Designing a minibinder against a ribonuclease P protein

The target is the ribonuclease P protein component from Brachybacterium.

Target sequence: MAGSTWSRHRLRSSDDFSAVTRGGVRSARSHVVVHLALLEQGDDAPRVGFVVSKKVGNSVIRHRVARRFREIVRHHLAEFPTGSTAVLRALPGIEQIPFTDLEDEVLGALGTATRKLEKRRAAASSAS

Starting binder sequence: ETLEEALKALPSDGLDVEYEEGWGFYVNFKTKKALVLFLKVLKKYLSEEEYNFYAAIGIEIAAEDFGENEEEVFEEVLKLKEELEQ

Structure prediction before any mutation:
């Protein structure tokens, strides 16, 4: 059994940050960050969510960005690893680029994040 | 009570958030106390692995909102959390 949650809480400023930052991997492009983790069982369908900060634009702009993200995910769901959870985070300026450029950024960032995640898994296997 | 209901119950004066079914959050943190409360809700409802993933994203967003680096924000969150528990 893990030790008391409360005693770990009192002792853990730096260690807690390390655990939180190791929750997944990230890959950034000019207008999007892809966050990726394996939170489900290996055969589960990917789960994808979006974050669009108010700094990106007003409600109309943010909902348009979310619609573009949804369309990209629908077209490319097979490229997301099974058992994964992904979050697509919009960066300022995203509303000004063509859909195909955004699509390329998402897929590129996803590919990089996927490779980082596999490298992390390979390292974890070696350490055990 | 669900995670979504708990997040909706958070004080709105420190947090701008919109929920979209099946998508996620439109989020902006106005105060560090609001970030602390947000993370406490996540920790209550999520597994450790889920919490670590979403908390990292929340801290990154908050750091952008505050103009600080992520480690600095996290350390301040821990300090405020201790003060609130007194």
């Amino acid at each position: 059994m893990a030790g008391s949650t409360w005693s770990r809480h009192r002792l853990r400023s730096s260690d807690d940050f390390s655990a939180v930052t190791r929750g997944g991997v990230r890959s950034a492009r000019s207008h999007v960050v892809v966050h990726l983790a394996l939170l489900e069982q290996g055969d589960d369908a990917p789960r994808v969510g979006f974050v669009v900060s108010k700094k990106v634009g007003n409600s109309v702009i943010r909902h348009r960005v979310a619609r573009r993200f949804r369309e990209i995910v629908r077209h490319h769901l097979a490229e997301f690893p099974t058992g994964s959870t992904a979050v697509l985070r919009a960066l300022p300026g995203i509303e000004q680029i063509p859909f195909t450029d955004l699509e390329d950024e998402v897929l590129g960032a996803l590919g990089t994040a996927t490779r980082k995640l596999e490298k992390r898994r390979a390292a974890a296997s070696s350490a055990s | 009570e669900t995670l979504e209901e708990a997040l909706k119950a958070l004080p709105s004066d420190g947090l701008d958030v919109e929920y979209e079914e099946g998508w996620g959050f439109y989020v902006n943190f106005k105060t560090k106390k609001a970030l602390v409360l947000f993370l406490k809700v996540l920790k209550k409802y999520l597994s450790e692995e889920e919490y670590n993933f979403y908390a990292a994203i929340g801290i990154e967003i908050a750091a952008e909102d505050f103009g600080e680096n992520e480690e600095e924000v996290f350390e301040e969150v821990l300090k405020l959390k201790e003060e609130l528990e007194q």

Every structure and effect described here comes from comparing computed predictions, and none is measured.

Would F25V+D65F outcompete the starting binder, the initial baseline, whose Phe25 forms a backbone hydrogen bond with target Phe50 and whose Asp65 grazes target Lys55? Plausibly not; they are predicted to be evenly matched, so the baseline stays. Val25 only brushes target Phe50 and Val51, and Phe65 finds little to hold at target Lys55.

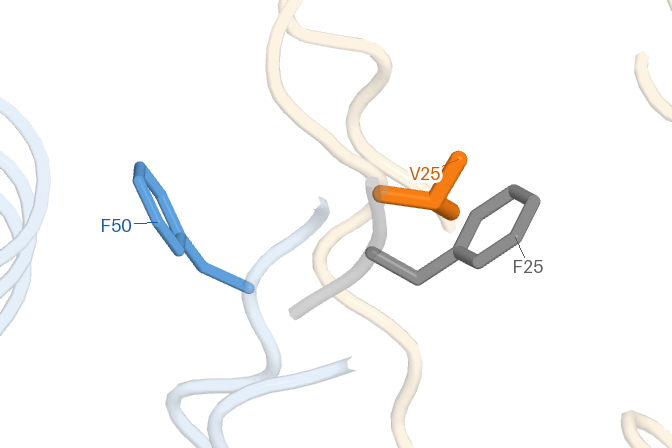
F25V beside target Phe50, with the old side chain in gray, the new one in orange and the target in blue. The close-ups each come from a single predicted structure, whose polar contacts are dashed; a bond that most other predictions lack is treated as absent in the text.

Binder Glu64 forms a salt bridge with target Arg89 and a backbone hydrogen bond to Lys55, while binder Glu75 skims target Ser13. Should E64M+E75M leave binding intact, or change it? Predicted binding stays intact, and neither substitution is kept. Met64 loses both polar links, while Met75 settles against target Ser13, perhaps offsetting the loss.

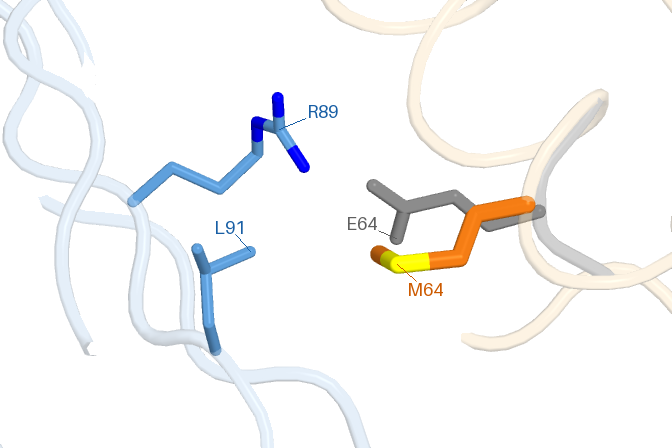
E64M with target Arg89 and Leu91.

Binder Trp23 pairs its backbone with target Phe50 and rests against Phe50 and Arg70. Binder Phe53, on helix 3, covers a broad target patch including His35, Ala37, Leu39 and Val87. Does W23I+F53I make the association less stable? No, modelled stability is about the same, and the baseline stands. Ile23 preserves the old contacts and Ile53 covers part of the patch, suggesting that smaller hydrophobic side chains can serve.

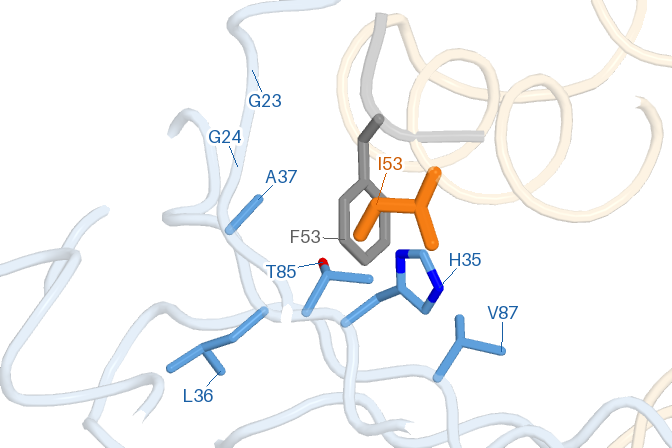
F53I against target His35, Ala37, Thr85 and Val87.

On helix 3, binder Glu49 just reaches target Leu39, and binder Glu50 lies near the like charge of target Glu40. Would E49G+E50Q hurt how the binder sticks? No real effect is predicted, and the pair is dropped. Gln50 removes the charge repulsion, but neither new residue makes close contact, so this edge may contribute little.

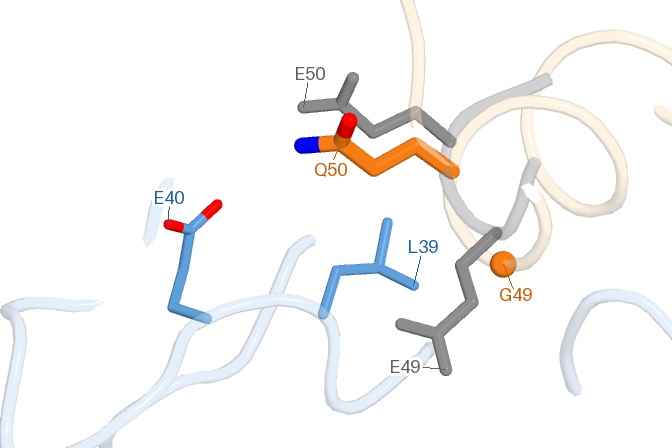
E49G+E50Q near target Leu39 and Glu40.

What would you expect from W23I+N52D, which replaces binder Trp23 at target Phe50 and Arg70, and binder Asn52 at target Ala19? Expect far weaker binding; the design is discarded. No reliable bound arrangement emerges. Since W23I is tolerated alongside F53I, suspicion falls on placing a charged aspartate against a nonpolar spot, though N52D is not tested alone.

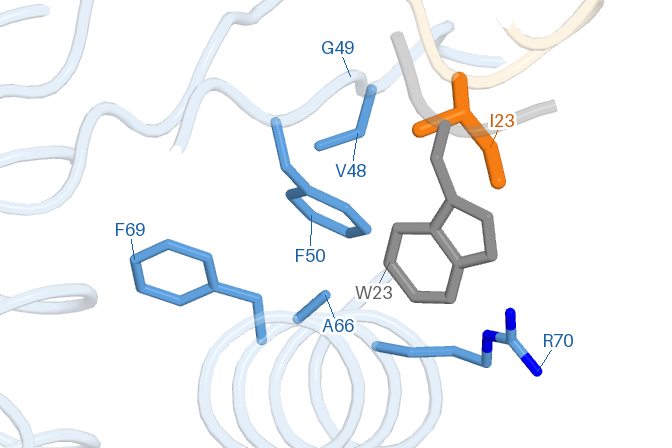
W23I overlaid on the baseline pose, with target Gly49, Phe50 and Arg70.

Binder Ile57 nestles against target His35 and Val87, and binder Phe74, on helix 4, against target Asp16, Phe17 and Val20. Would I57W+F74M outcompete the baseline? No, it is predicted to lose by a wide margin and is set aside. The binder cannot be placed with confidence. Tryptophan may overfill its site, methionine may miss the aromatic packing, or both.

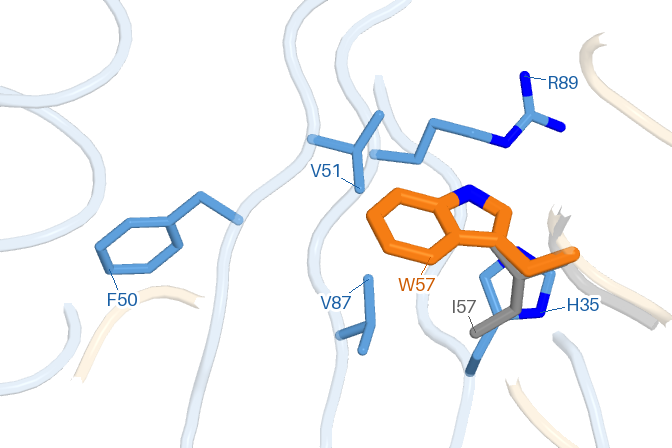
I57W overlaid on the baseline pose, with target His35, Val51 and Val87.

Should I57Y+E85V leave binding intact, given that binder Ile57 sits on target His35 and Val87 and binder Glu85 grazes target Trp6? It is predicted to change binding greatly for the worse, so the baseline holds. Again there is no trustworthy pose. Two losses involving a large aromatic at position 57 suggest limited room there, although each includes another substitution.

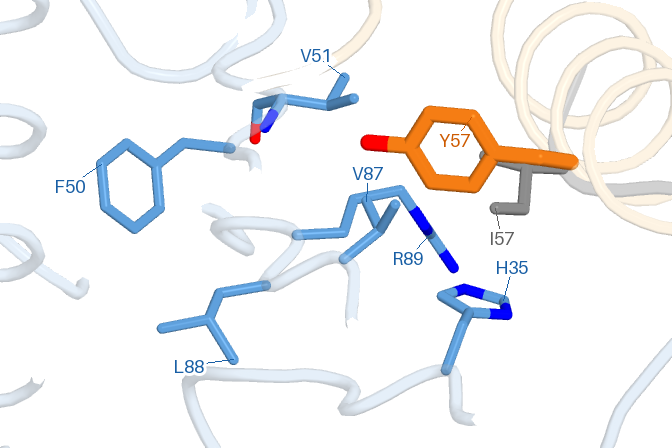
I57Y overlaid on the baseline pose, with target His35, Val87 and Arg89.

Does F74W+E85H destabilize the association by altering binder Phe74, on target Asp16, Phe17 and Val20, and binder Glu85, at the fringe of target Trp6? No, computed stability is much the same, and the baseline is retained. Trp74 still covers target Phe17 and Val20 and hydrogen bonds to the backbone of target Asp15, while His85 has no lasting contact. Position 74 appears to accept a larger ring.

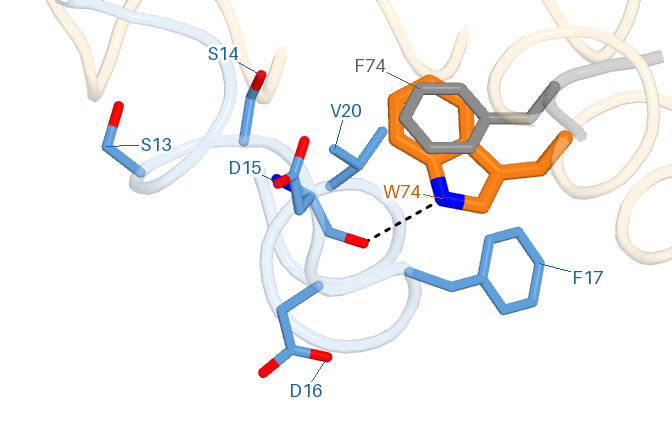
F74W with target Asp15, Phe17 and Val20.

Binder Tyr26, on strand 2, lies against target Val52 and Arg62, and binder Phe74 against target Asp16, Phe17 and Val20. Would Y26D+F74M hurt binding? Yes, it is predicted to hurt badly and is rejected. No dependable complex forms in the prediction. A short, charged aspartate probably cannot replace tyrosine's packing, but F74M now features in two large losses and could also be responsible.

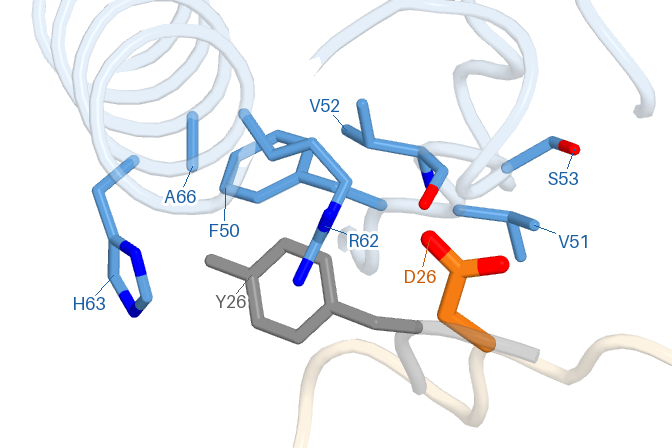
Y26D overlaid on the baseline pose, with target Val52, Arg62 and His63.

Neither binder Asn28, on strand 2, nor binder Lys43, on helix 2, touches the target consistently. What would you expect from N28E+K43E? Expect stronger binding, probably; this design becomes the baseline. Glu28 only brushes target Lys54, Glu43 makes no regular contact, and binder Glu60 gains packing on target Arg26. These contacts explain little, though added negative charge may suit a target rich in arginine and lysine.

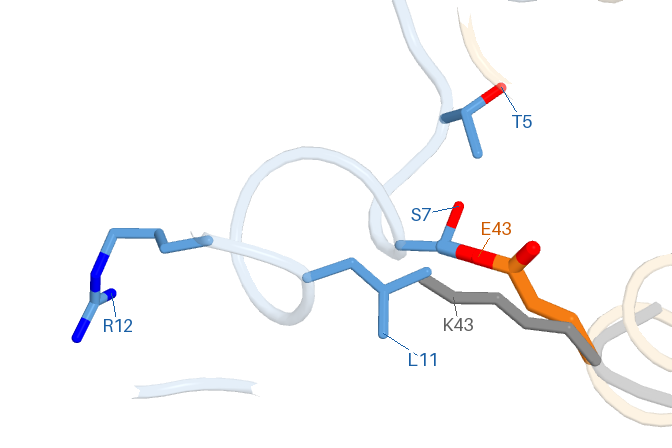
K43E with target Thr5, Ser7, Leu11 and Arg12.

Would F25A+Y54F outcompete this baseline, whose Phe25 pairs its backbone with target Phe50 and whose Tyr54 skims target Leu39, Thr85 and Val87? Plausibly not; the predictions are level, and the pair is not adopted. Ala25 makes backbone hydrogen bonds with target Phe50 and Val52, and Phe54 stays peripheral. With valine also tolerated, position 25 seems not to need its ring.

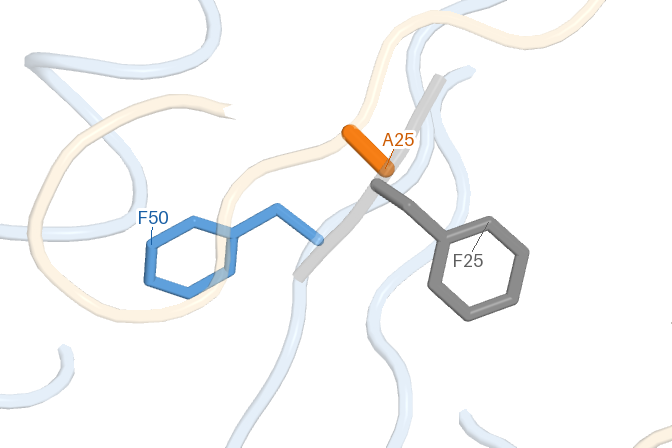
F25A beside target Phe50.

Binder Gly58, on helix 3, has no persistent target contact, and binder Glu70, on helix 4, lightly touches target Phe17. Should G58F+E70P leave binding intact, or change it? The prediction is a change for the better, and both substitutions join the baseline. Phe58 presses on target Val51, Pro70 remains marginal, and binder Glu18 and Tyr26 gain contacts with target His63. The ring may fill a hydrophobic gap and proline may steady the start of its helix, but their effects cannot be separated.

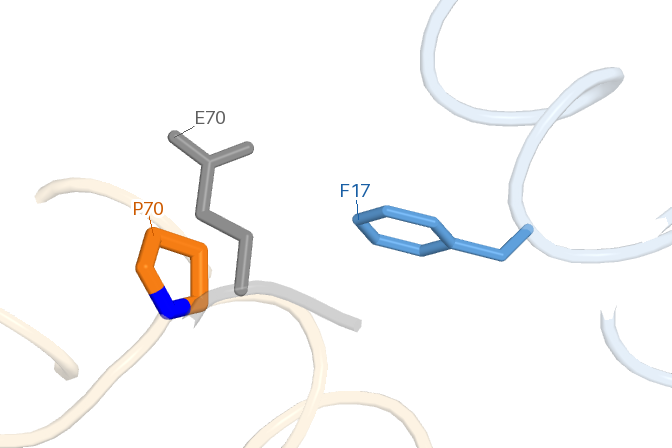
E70P beside target Phe17.

Binder Phe53 spans the target patch around His35, Ala37 and Val87, and binder Glu60 forms salt bridges with target Arg26 and Arg89. Does F53R+E60I make the association less stable? Yes, it is predicted to be far less stable, and the baseline stays. Arg53 holds only part of the patch, Ile60 loses the bridges, and the binder shifts, breaking backbone bonds to target Phe50 and Val52. Both substitutions plausibly mismatch their surroundings, putting charge on a largely nonpolar surface and hydrocarbon where arginines need a partner.

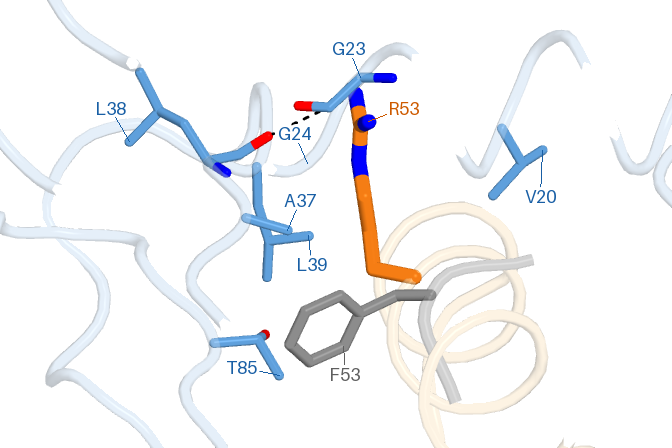
F53R with target Ala37, Leu38 and Leu39.

Binder Val17 grazes target Lys54, and binder Glu28 now leans on target Lys55. Would V17L+E28A hurt how the binder sticks? No real effect is expected, and neither is carried forward. Leu17 loses touch with the target, while Ala28 rests on target Lys54, suggesting that the charge at position 28 is dispensable.

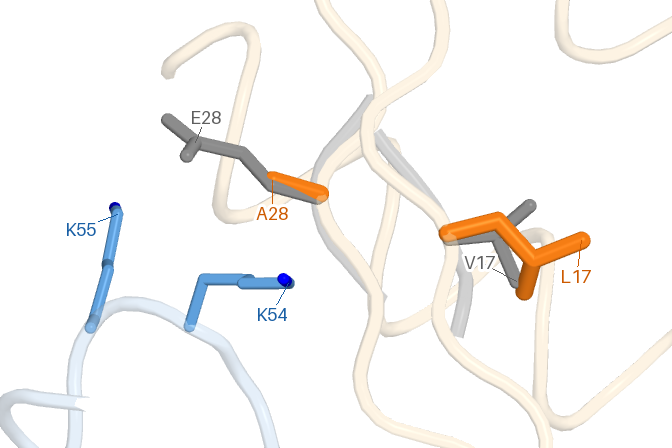
V17L+E28A with target Lys54 and Lys55.

In the baseline, binder Gly24 on strand 2 scarcely reaches target Phe50, and binder Leu78 on helix 4 has no steady partner. What would you expect from G24I+L78I? Expect stronger binding, probably; this design takes over as the baseline. Ile24 meets target Phe50, and Ile78 meets target Leu11 and Arg12. The pose shifts, bringing binder Tyr51 onto target Leu11 and binder Glu20 into a hydrogen bond with target His63. Extra hydrophobic packing likely helps, though neither substitution is isolated.

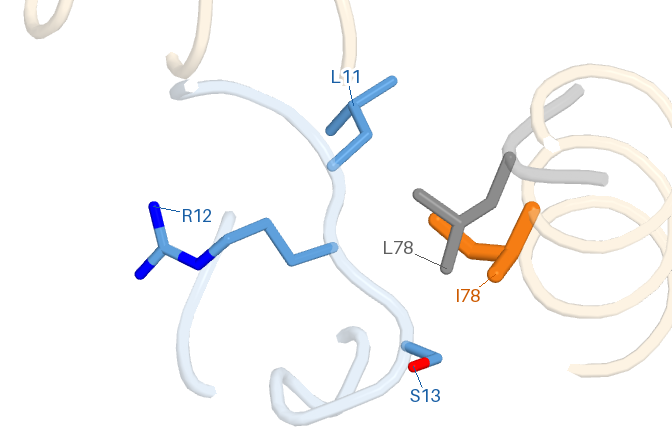
L78I with target Leu11, Arg12 and Ser13.

Binder Leu39, on helix 2, makes no sustained target contact, while binder Glu60 bridges target Arg26 and Arg89. Would L39D+E60T outcompete the baseline? No, it is predicted to lose heavily and is discarded. Thr60 forfeits both salt bridges, and Asp39 stays off the interface. A second large loss without Glu60 suggests that its charge matters, though aspartate in place of leucine could also disturb the binder's fold.

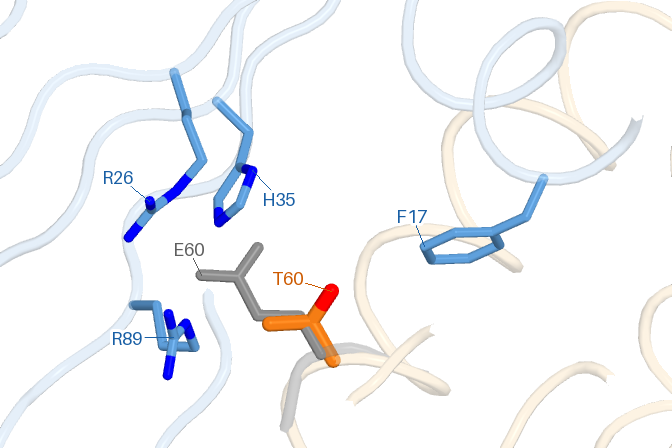
E60T with target Phe17, Arg26, His35 and Arg89.

Binder Glu43 now lies against target Trp6 and forms a salt bridge with Arg10, while binder Glu71 rests on target Phe17. Should E43F+E71D leave binding intact, or change it? It is predicted to leave binding intact, and the baseline is unchanged. Phe43 trades the bridge for packing on target Thr5, Trp6 and His9, and the shorter Asp71 hardly reaches target Phe17. The gains and losses may cancel.

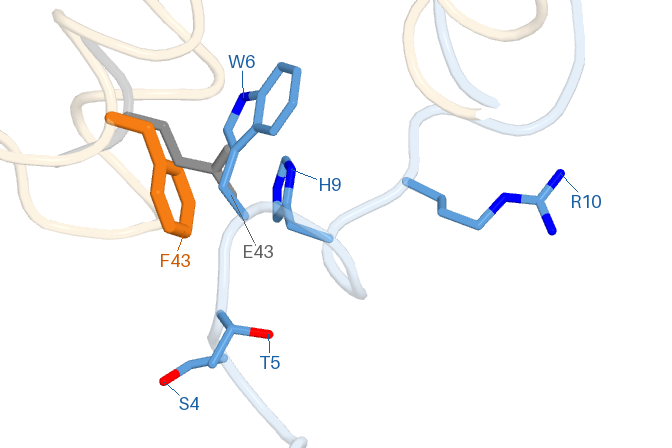
E43F with target Thr5, Trp6, His9 and Arg10.

The best design overall carries G24I+N28E+K43E+G58F+E70P+L78I. It is predicted to bind far better than the start, with a confidently modelled interface.

Final binder sequence: ETLEEALKALPSDGLDVEYEEGWIFYVEFKTKKALVLFLKVLEKYLSEEEYNFYAAIFIEIAAEDFGENPEEVFEEVIKLKEELEQ

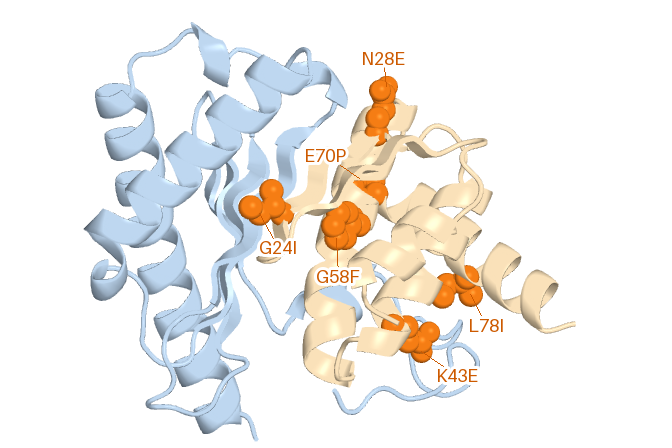
The whole final complex, with the target in pale blue, the binder in pale orange and side chains that differ from the start as orange spheres.

What does this target want from a binder? The predictions favor a strand, binder residues 23 to 27, that pairs its backbone with target Phe50, Val52 and Lys54, with Ile24 and Tyr26 adding packing. On helix 3 they favor hydrophobic side chains at 53, 57, 58 and 61, covering the target sheet around His35, Val51 and Val87. On helix 4, an aromatic at 74 and isoleucine at 78 suit target Phe17 and Leu11. Acidic binder residues meet the surrounding positive charges, most notably Glu60 between target Arg26 and Arg89, whereas the charges at binder positions 28, 43 and 64 appear replaceable.

Because substitutions come in pairs, the cautions are inferences. The predictions favor avoiding bulky aromatics at binder position 57, loss of the acid at 60, arginine at 53, methionine at 74, and aspartate at 26, 39 or 52.